Designing a minibinder for the GSK3-beta interaction protein

An arginine stands out in this site on the GSK3-beta interaction protein of Xenopus tropicalis, offering a charged tip for polar bonds and a long stem for packing. The structures and binding effects described here all come from computation, and none is measured at the bench.

The target sequence: MEVDYNPMDLPVNTVYEDESEFRDLEGTDVKDMCLEAEAIVNDVLFAVGNMFVSKTLPCAVDVAYINVEIKEGTRYCLELTDAGLRVAGYAFDHLAEGLCSQYHETVYSLLDSLSPAYREAFGNALLQRLEALKRDGQS

The starting binder, 81 residues long: SPPYFKKSMILAYLKEIVERPEFVKEEKAPEEVVRETQKDIREELEELLKVAEDDPSYVELIEKVRKLVEEFFEIILKKFQ

Folding the sequences together gives this model.
Amino acid sequence: MEVDYNPMDLPVNTVYEDESEFRDLEGTDVKDMCLEAEAIVNDVLFAVGNMFVSKTLPCAVDVAYINVEIKEGTRYCLELTDAGLRVAGYAFDHLAEGLCSQYHETVYSLLDSLSPAYREAFGNALLQRLEALKRDGQS
Amino acid sequence: SPPYFKKSMILAYLKEIVERPEFVKEEKAPEEVVRETQKDIREELEELLKVAEDDPSYVELIEKVRKLVEEFFEIILKKFQ
């Protein structure tokens, strides 16, 4: 059973906004790892040093790669497939040969395993959302 | 398998928990829904505390979330009186 989540309604990972949405938002929800990768980056960019979908490694329906620099300064290349996310390398755009790494169901789990600063930033963002919610509720 | 909380997923669970109060406010939910949402969140946070009990930074975060959620629900529930 899948308890998680869709990180959010994925903003279409296109170079264009929604100019052509009249024809496609409705029904063809094919999993596209390249699009999923962009949504993942947008979801957690605030809690890492830098993060972006690789432009030199495959970006396709079935696989995408995400470069991340955690706040601690370490760089990783992540592989995204329908199996989840895993560390695939220890530099941007680089796949480590023979690396056997654990798949994580969510980007949250993976980054939490790598970066104490990510956990702190993510937690603080949640607390700030609740503080804002309280302020708006008092009016 | 079964629907119990995994320690590795605590941040994802907390994000979802935070989204429910936001949804309740945005939809202007009726009192019964608000109270049920509060009850469900209380129970989930207690379960998360059990899962996180050996990690002080998670315990601290969960307790802070719990406090702020309760304060929010106190405010919003007053509006039904």

That arginine, target R119, meets binder L11, D55, S57 and Y58. Beyond it, binder helices 1 and 3 lie along a helical strip of target leucines: L126, L127, L130 and L133. Each trial is compared with the baseline, the best design so far.

Trial 1. Q: What happens when the binder takes P2F, M9N and K25L? A: Predicted affinity increases slightly, and all three changes are kept. Loop residue 9 gives up packing on target T106 and only grazes E105 and S109. Residue 25 leaves target L133 and D136, while residue 2 remains unengaged. New packing elsewhere, including binder F23 on target L130, may compensate.

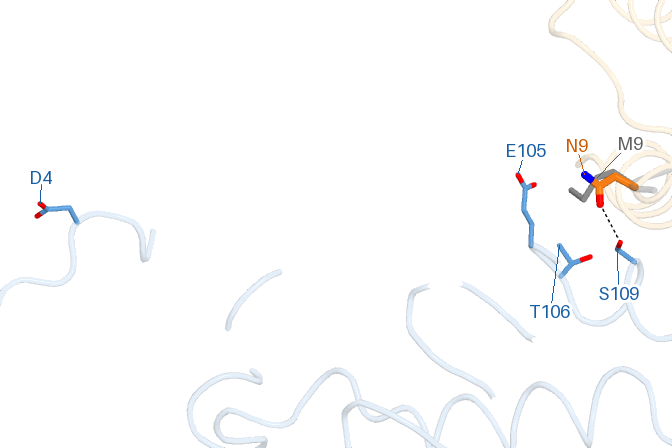
M9N near target E105, T106 and S109, with the old side chain gray, the new one orange and target residues blue. Here and below, any dashes link polar atoms that lie close in one sampled model; the text goes by what most predictions agree on, which may be fewer bonds.

Trial 2. Q: What about A12L, E36A and E63K? A: The design is slightly more likely to bind, by the model, and becomes the baseline. Of these positions only 12, on helix 1, touches the target. Leucine may cover target Y108 better than alanine, though its effect is not isolated. Binder N9 also gains a hydrogen bond to target T106.

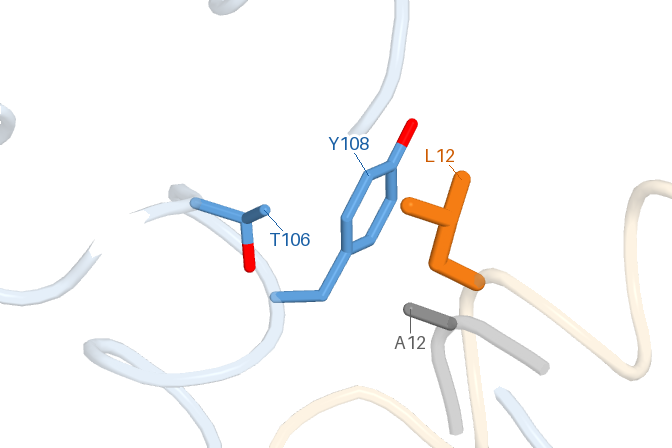
A12L beside target T106 and Y108.

Trial 3. Q: How do K6D, L12Y and P21A fare? A: Predicted affinity is about the same, so the baseline stays. Tyrosine still packs on target Y108, and residue 21 still just brushes target L133. Binder K6's salt bridge to target E105 disappears, perhaps offset by a new one between binder E19 and target R129.

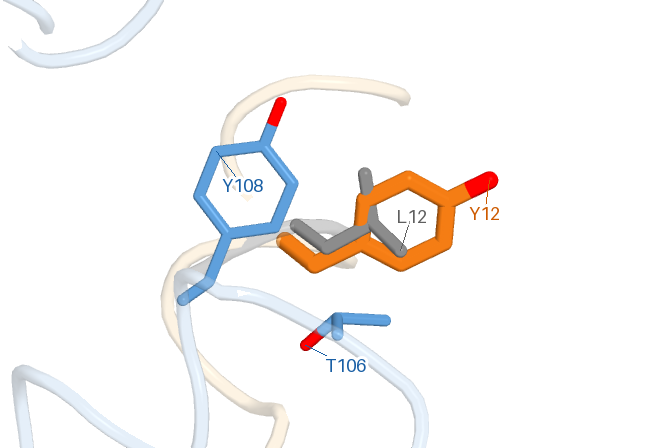
L12Y beside target T106 and Y108.

Trial 4. Q: What follows from L25F, V65I and V69A? A: Predicted affinity decreases, and the changes are dropped. On helix 3, both valines rest on target L130, whereas I65 meets target G123, L126 and L127, and A69 scarcely reaches L130. F25 loses the contacts that baseline L25 now makes with target D136 and G137. The whole binder shifts, possibly because its central packing is rearranged.

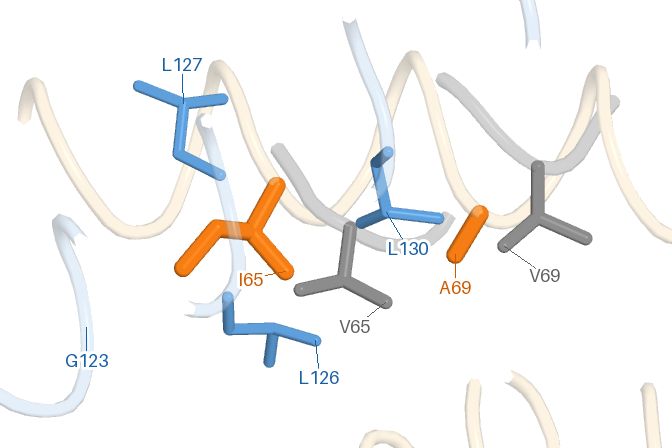
V65I and V69A with target G123, L126, L127 and L130.

Trial 5. Q: And L25F with L48M and V59L? A: By the model, this design is far less likely to bind. The binder shifts, residue 25 leaves target D136 and G137, and the loop's bonds to target E105 and T106 break. Positions 48 and 59 have no steady target partner before or after, so the contacts do not identify the cause.

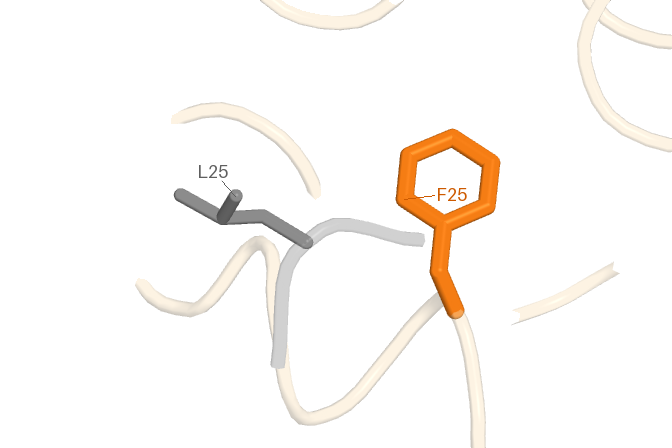
L25F, with the old binder laid onto the new pose and no target residue near enough to draw.

Trial 6. Q: What do K6L, L14W and V65Y do? A: Predicted affinity decreases sharply, and the binder cannot be placed with confidence. Leucine cannot reproduce K6's salt bridge to target E105, and large rings may crowd the places where L14 skims target L126 and V65 meets target L130. Without a reliable structure, this remains conjecture.

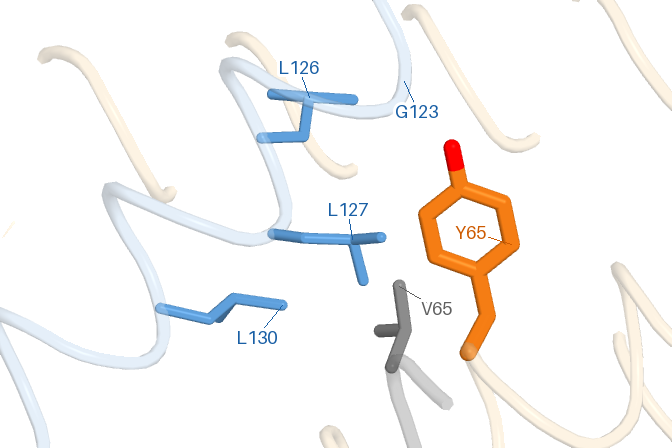
V65Y with target G123, L126, L127 and L130.

Trial 7. Q: Where do K63E and V65I lead? A: To a large decrease in predicted affinity. Residue 65 again trades target L130 for G123, L126 and L127, and the binder moves, losing its bonds to target E105 and T106. Residue 63 makes no steady contact and merely regains its starting glutamate, so isoleucine is the likelier cause in this baseline.

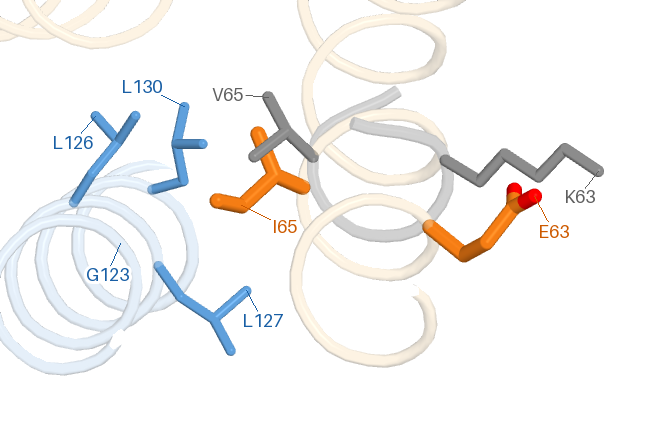
V65I and K63E with target G123, L126, L127 and L130.

Trial 8. Q: How does the design respond to P21M and E46S? A: Predicted affinity increases, and both changes carry forward. Where proline hardly reaches target L133, methionine packs on both L130 and L133. Its flexible, nonpolar chain plausibly suits those leucines, and removing proline may steady helix 1. Position 46 stays out of contact, although a contribution from it cannot be excluded.

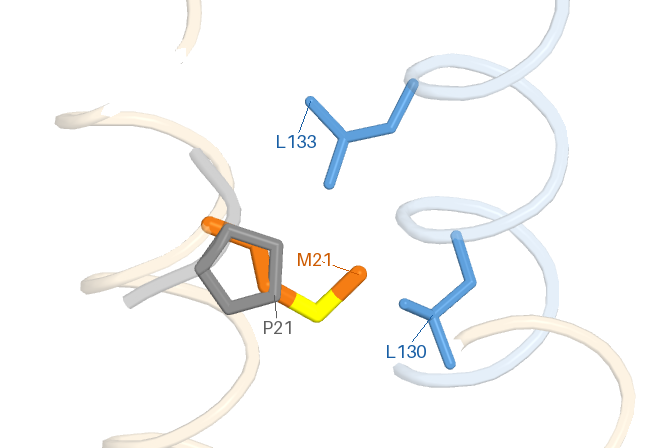
P21M beside target L130 and L133.

Trial 9. Q: What comes of P3L and E16A? A: The design is probably less likely to bind, by the model, and is set aside. Neither position has a steady partner beforehand, and afterward A16 only grazes target D4 and Y5. Binder K15 gains a salt bridge to target D43 while binder L68 leaves target L127, a mixed picture with no clear explanation.

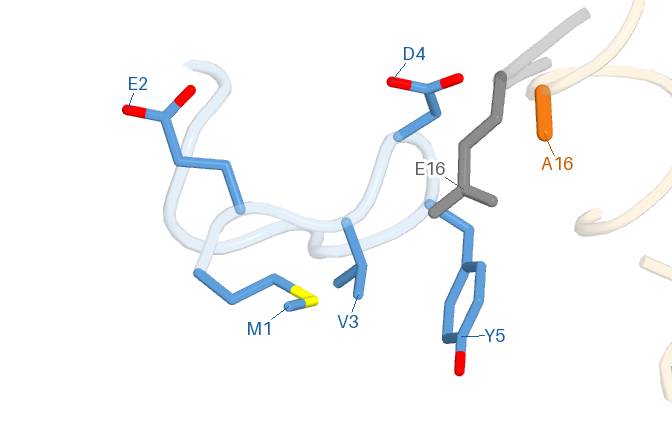
E16A near target residues M1 through Y5.

Trial 10. Q: What is the effect of F2L, Y4F and I75Q? A: Predicted affinity hardly moves, and the baseline stands. Positions 2 and 4 stay off the target. Glutamine at 75 keeps isoleucine's contact with target Q138 but loses K134 and G137, suggesting that this edge tolerates a polar side chain.

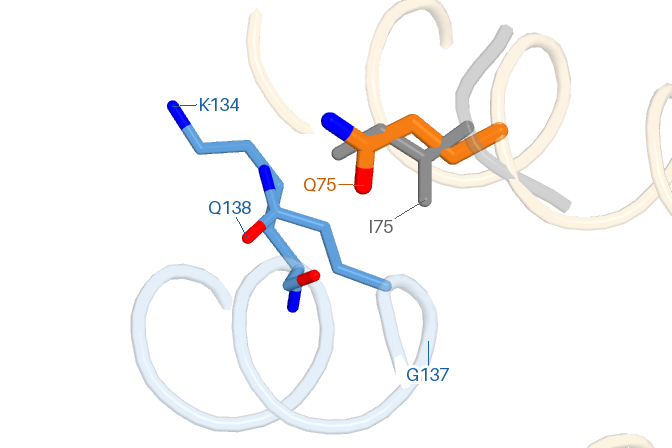
I75Q beside target K134, G137 and Q138.

Trial 11. Q: How about L12Y, E16V and Q38L? A: Binding becomes less likely, by the model. Residue 12 keeps its packing on target Y108, but binder L68 and I76 lose target L127 and G137, respectively. Positions 16 and 38 turn nonpolar without finding a target partner, which may be unhelpful, though no change can be singled out.

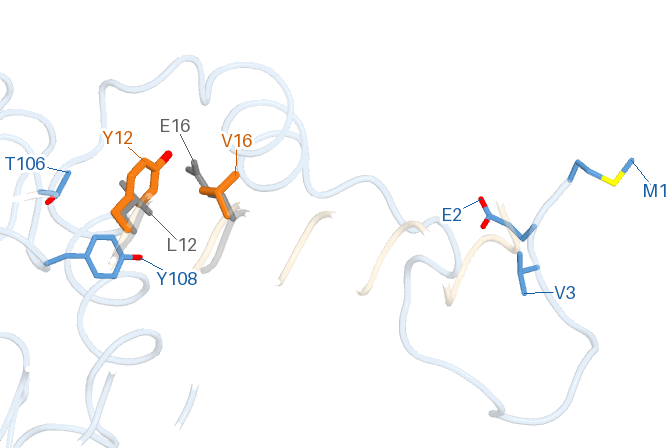
L12Y and E16V with target M1, E2, V3, T106 and Y108.

Trial 12. Q: What if L12Y comes with Y58H and I76E? A: Predicted affinity decreases. Y12 adds target T106 to its packing on Y108. H58 hydrogen-bonds to target D112 and R119 but lacks tyrosine's packing on D112, and E76 retains little of isoleucine's contact with target G137. Helix 3 also loses packing on target K134, so the added polar bonds may not repay a looser fit.

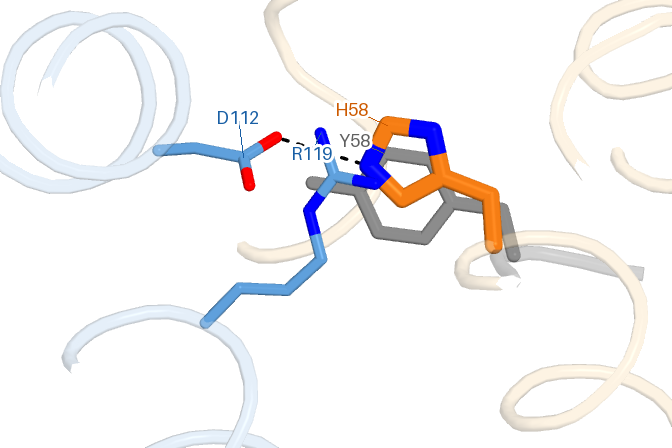
Y58H beside target D112 and R119.

Trial 13. Q: What do Y4F, V65I and V69A bring? A: The design is about as likely to bind, by the model, and is not adopted. Position 4 remains unengaged, and residue 69 loses an already faint touch on target L130. This time I65 keeps target L130 and adds L126. The contrast with trials 4 and 7 suggests that isoleucine's fit depends on its surroundings, perhaps including binder M21.

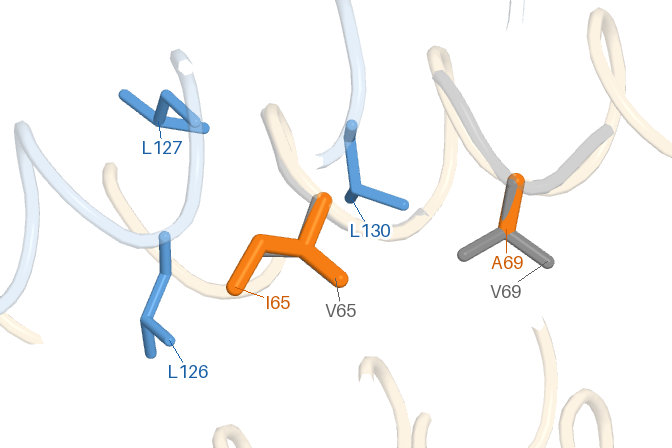
V65I and V69A with target L126, L127 and L130.

Trial 14. Q: What results from K6D, E16V and L25F? A: Predicted affinity is essentially unchanged, as is the baseline. F25 packs on target L133, D136 and G137 just as leucine does, so the ring can fit here. Position 16 still lacks a partner. The salt bridge from residue 6 to target E105 again vanishes without evident cost.

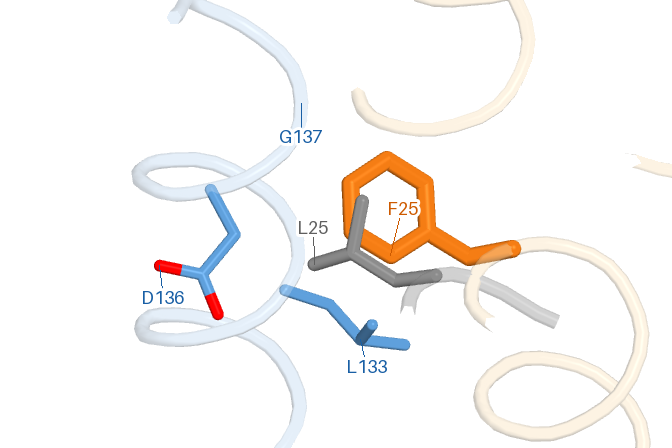
L25F beside target L133, D136 and G137.

Trial 15. Q: What happens with L12A and M21P? A: Predicted affinity decreases, so L12 and M21 stay. Both changes restore starting residues. Alanine still touches target Y108, while proline keeps target L133 but loses L130. This fits a useful role for methionine's reach, though the smaller side chain at 12 may share the blame.

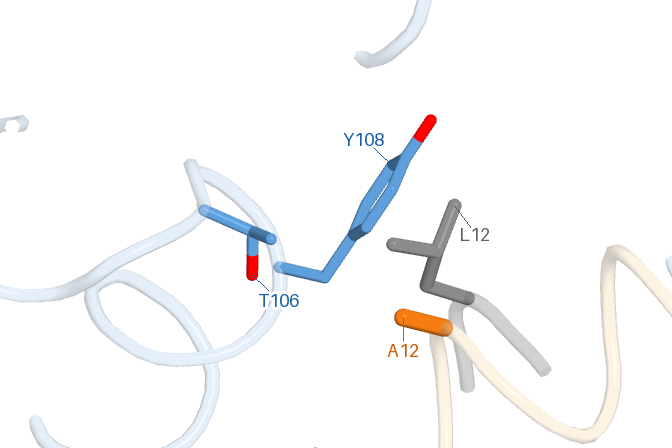
L12A beside target T106 and Y108.

Trial 16. Q: How do S1T, P3L and E22Y compare with the baseline? A: Predicted affinity stays about level, and the changes are not kept. Positions 1 and 3 remain out of contact. Tyrosine at 22 keeps target L133 and replaces the salt bridge to target R129 with packing, apparently an even exchange.

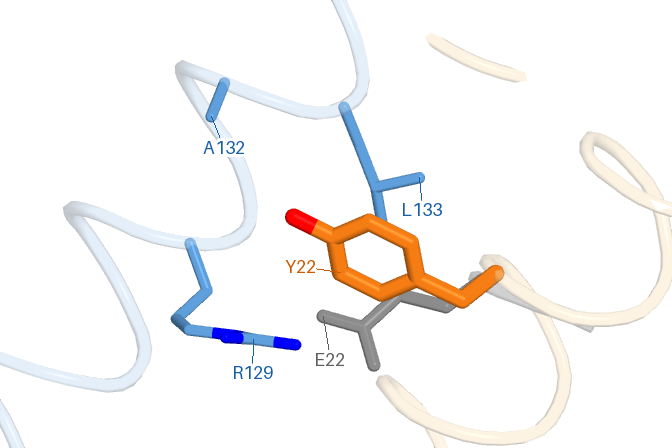
E22Y beside target R129, A132 and L133.

The best design comes from trial 8 and carries P2F, M9N, A12L, P21M, K25L, E36A, E46S and E63K. By the model, it is far more likely to bind than the starting design, and its interface is confidently predicted.

Its sequence: SFPYFKKSNILLYLKEIVERMEFVLEEKAPEEVVRATQKDIREELSELLKVAEDDPSYVELIKKVRKLVEEFFEIILKKFQ

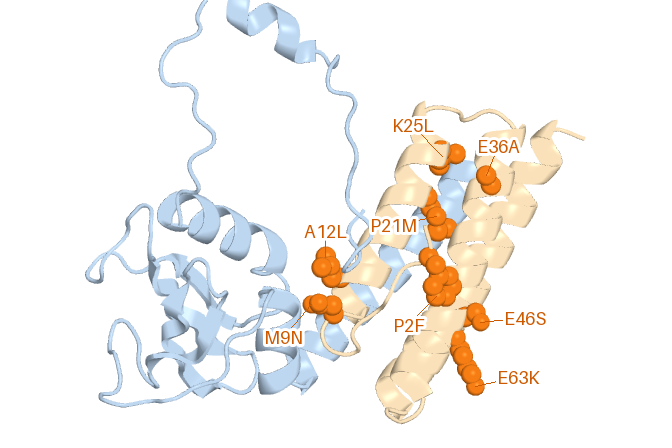
The whole final complex, with the target pale blue, the binder pale orange and side chains that differ from the start as orange spheres.

What does this target want? The predictions favor nonpolar cover for its leucine strip, supplied by binder V18, M21 and L25 on helix 1 and L61, V65, L68 and F72 on helix 3. They favor methionine over proline at 21 and perhaps leucine at 12 against target Y108, though neither change is tested alone. Binder L11 and K15 extend the packing to target F122.

Polar contacts frame this core. Binder D55, S57 and Y58 gather around target R119, with Y58 also bonding to target D112, while binder N9 bonds to target T106 and binder E71 pairs with target K134. The salt bridges from binder positions 6 and 22 appear replaceable, as does the isoleucine at 75.

The predictions discourage combining large rings at 14 and 65, or H58 with E76, and show no clear reward for nonpolar residues without a target partner. Above all, they favor side chains that fill the interface while keeping the binder seated on target L130, since every trial that shifts the pose lowers predicted affinity.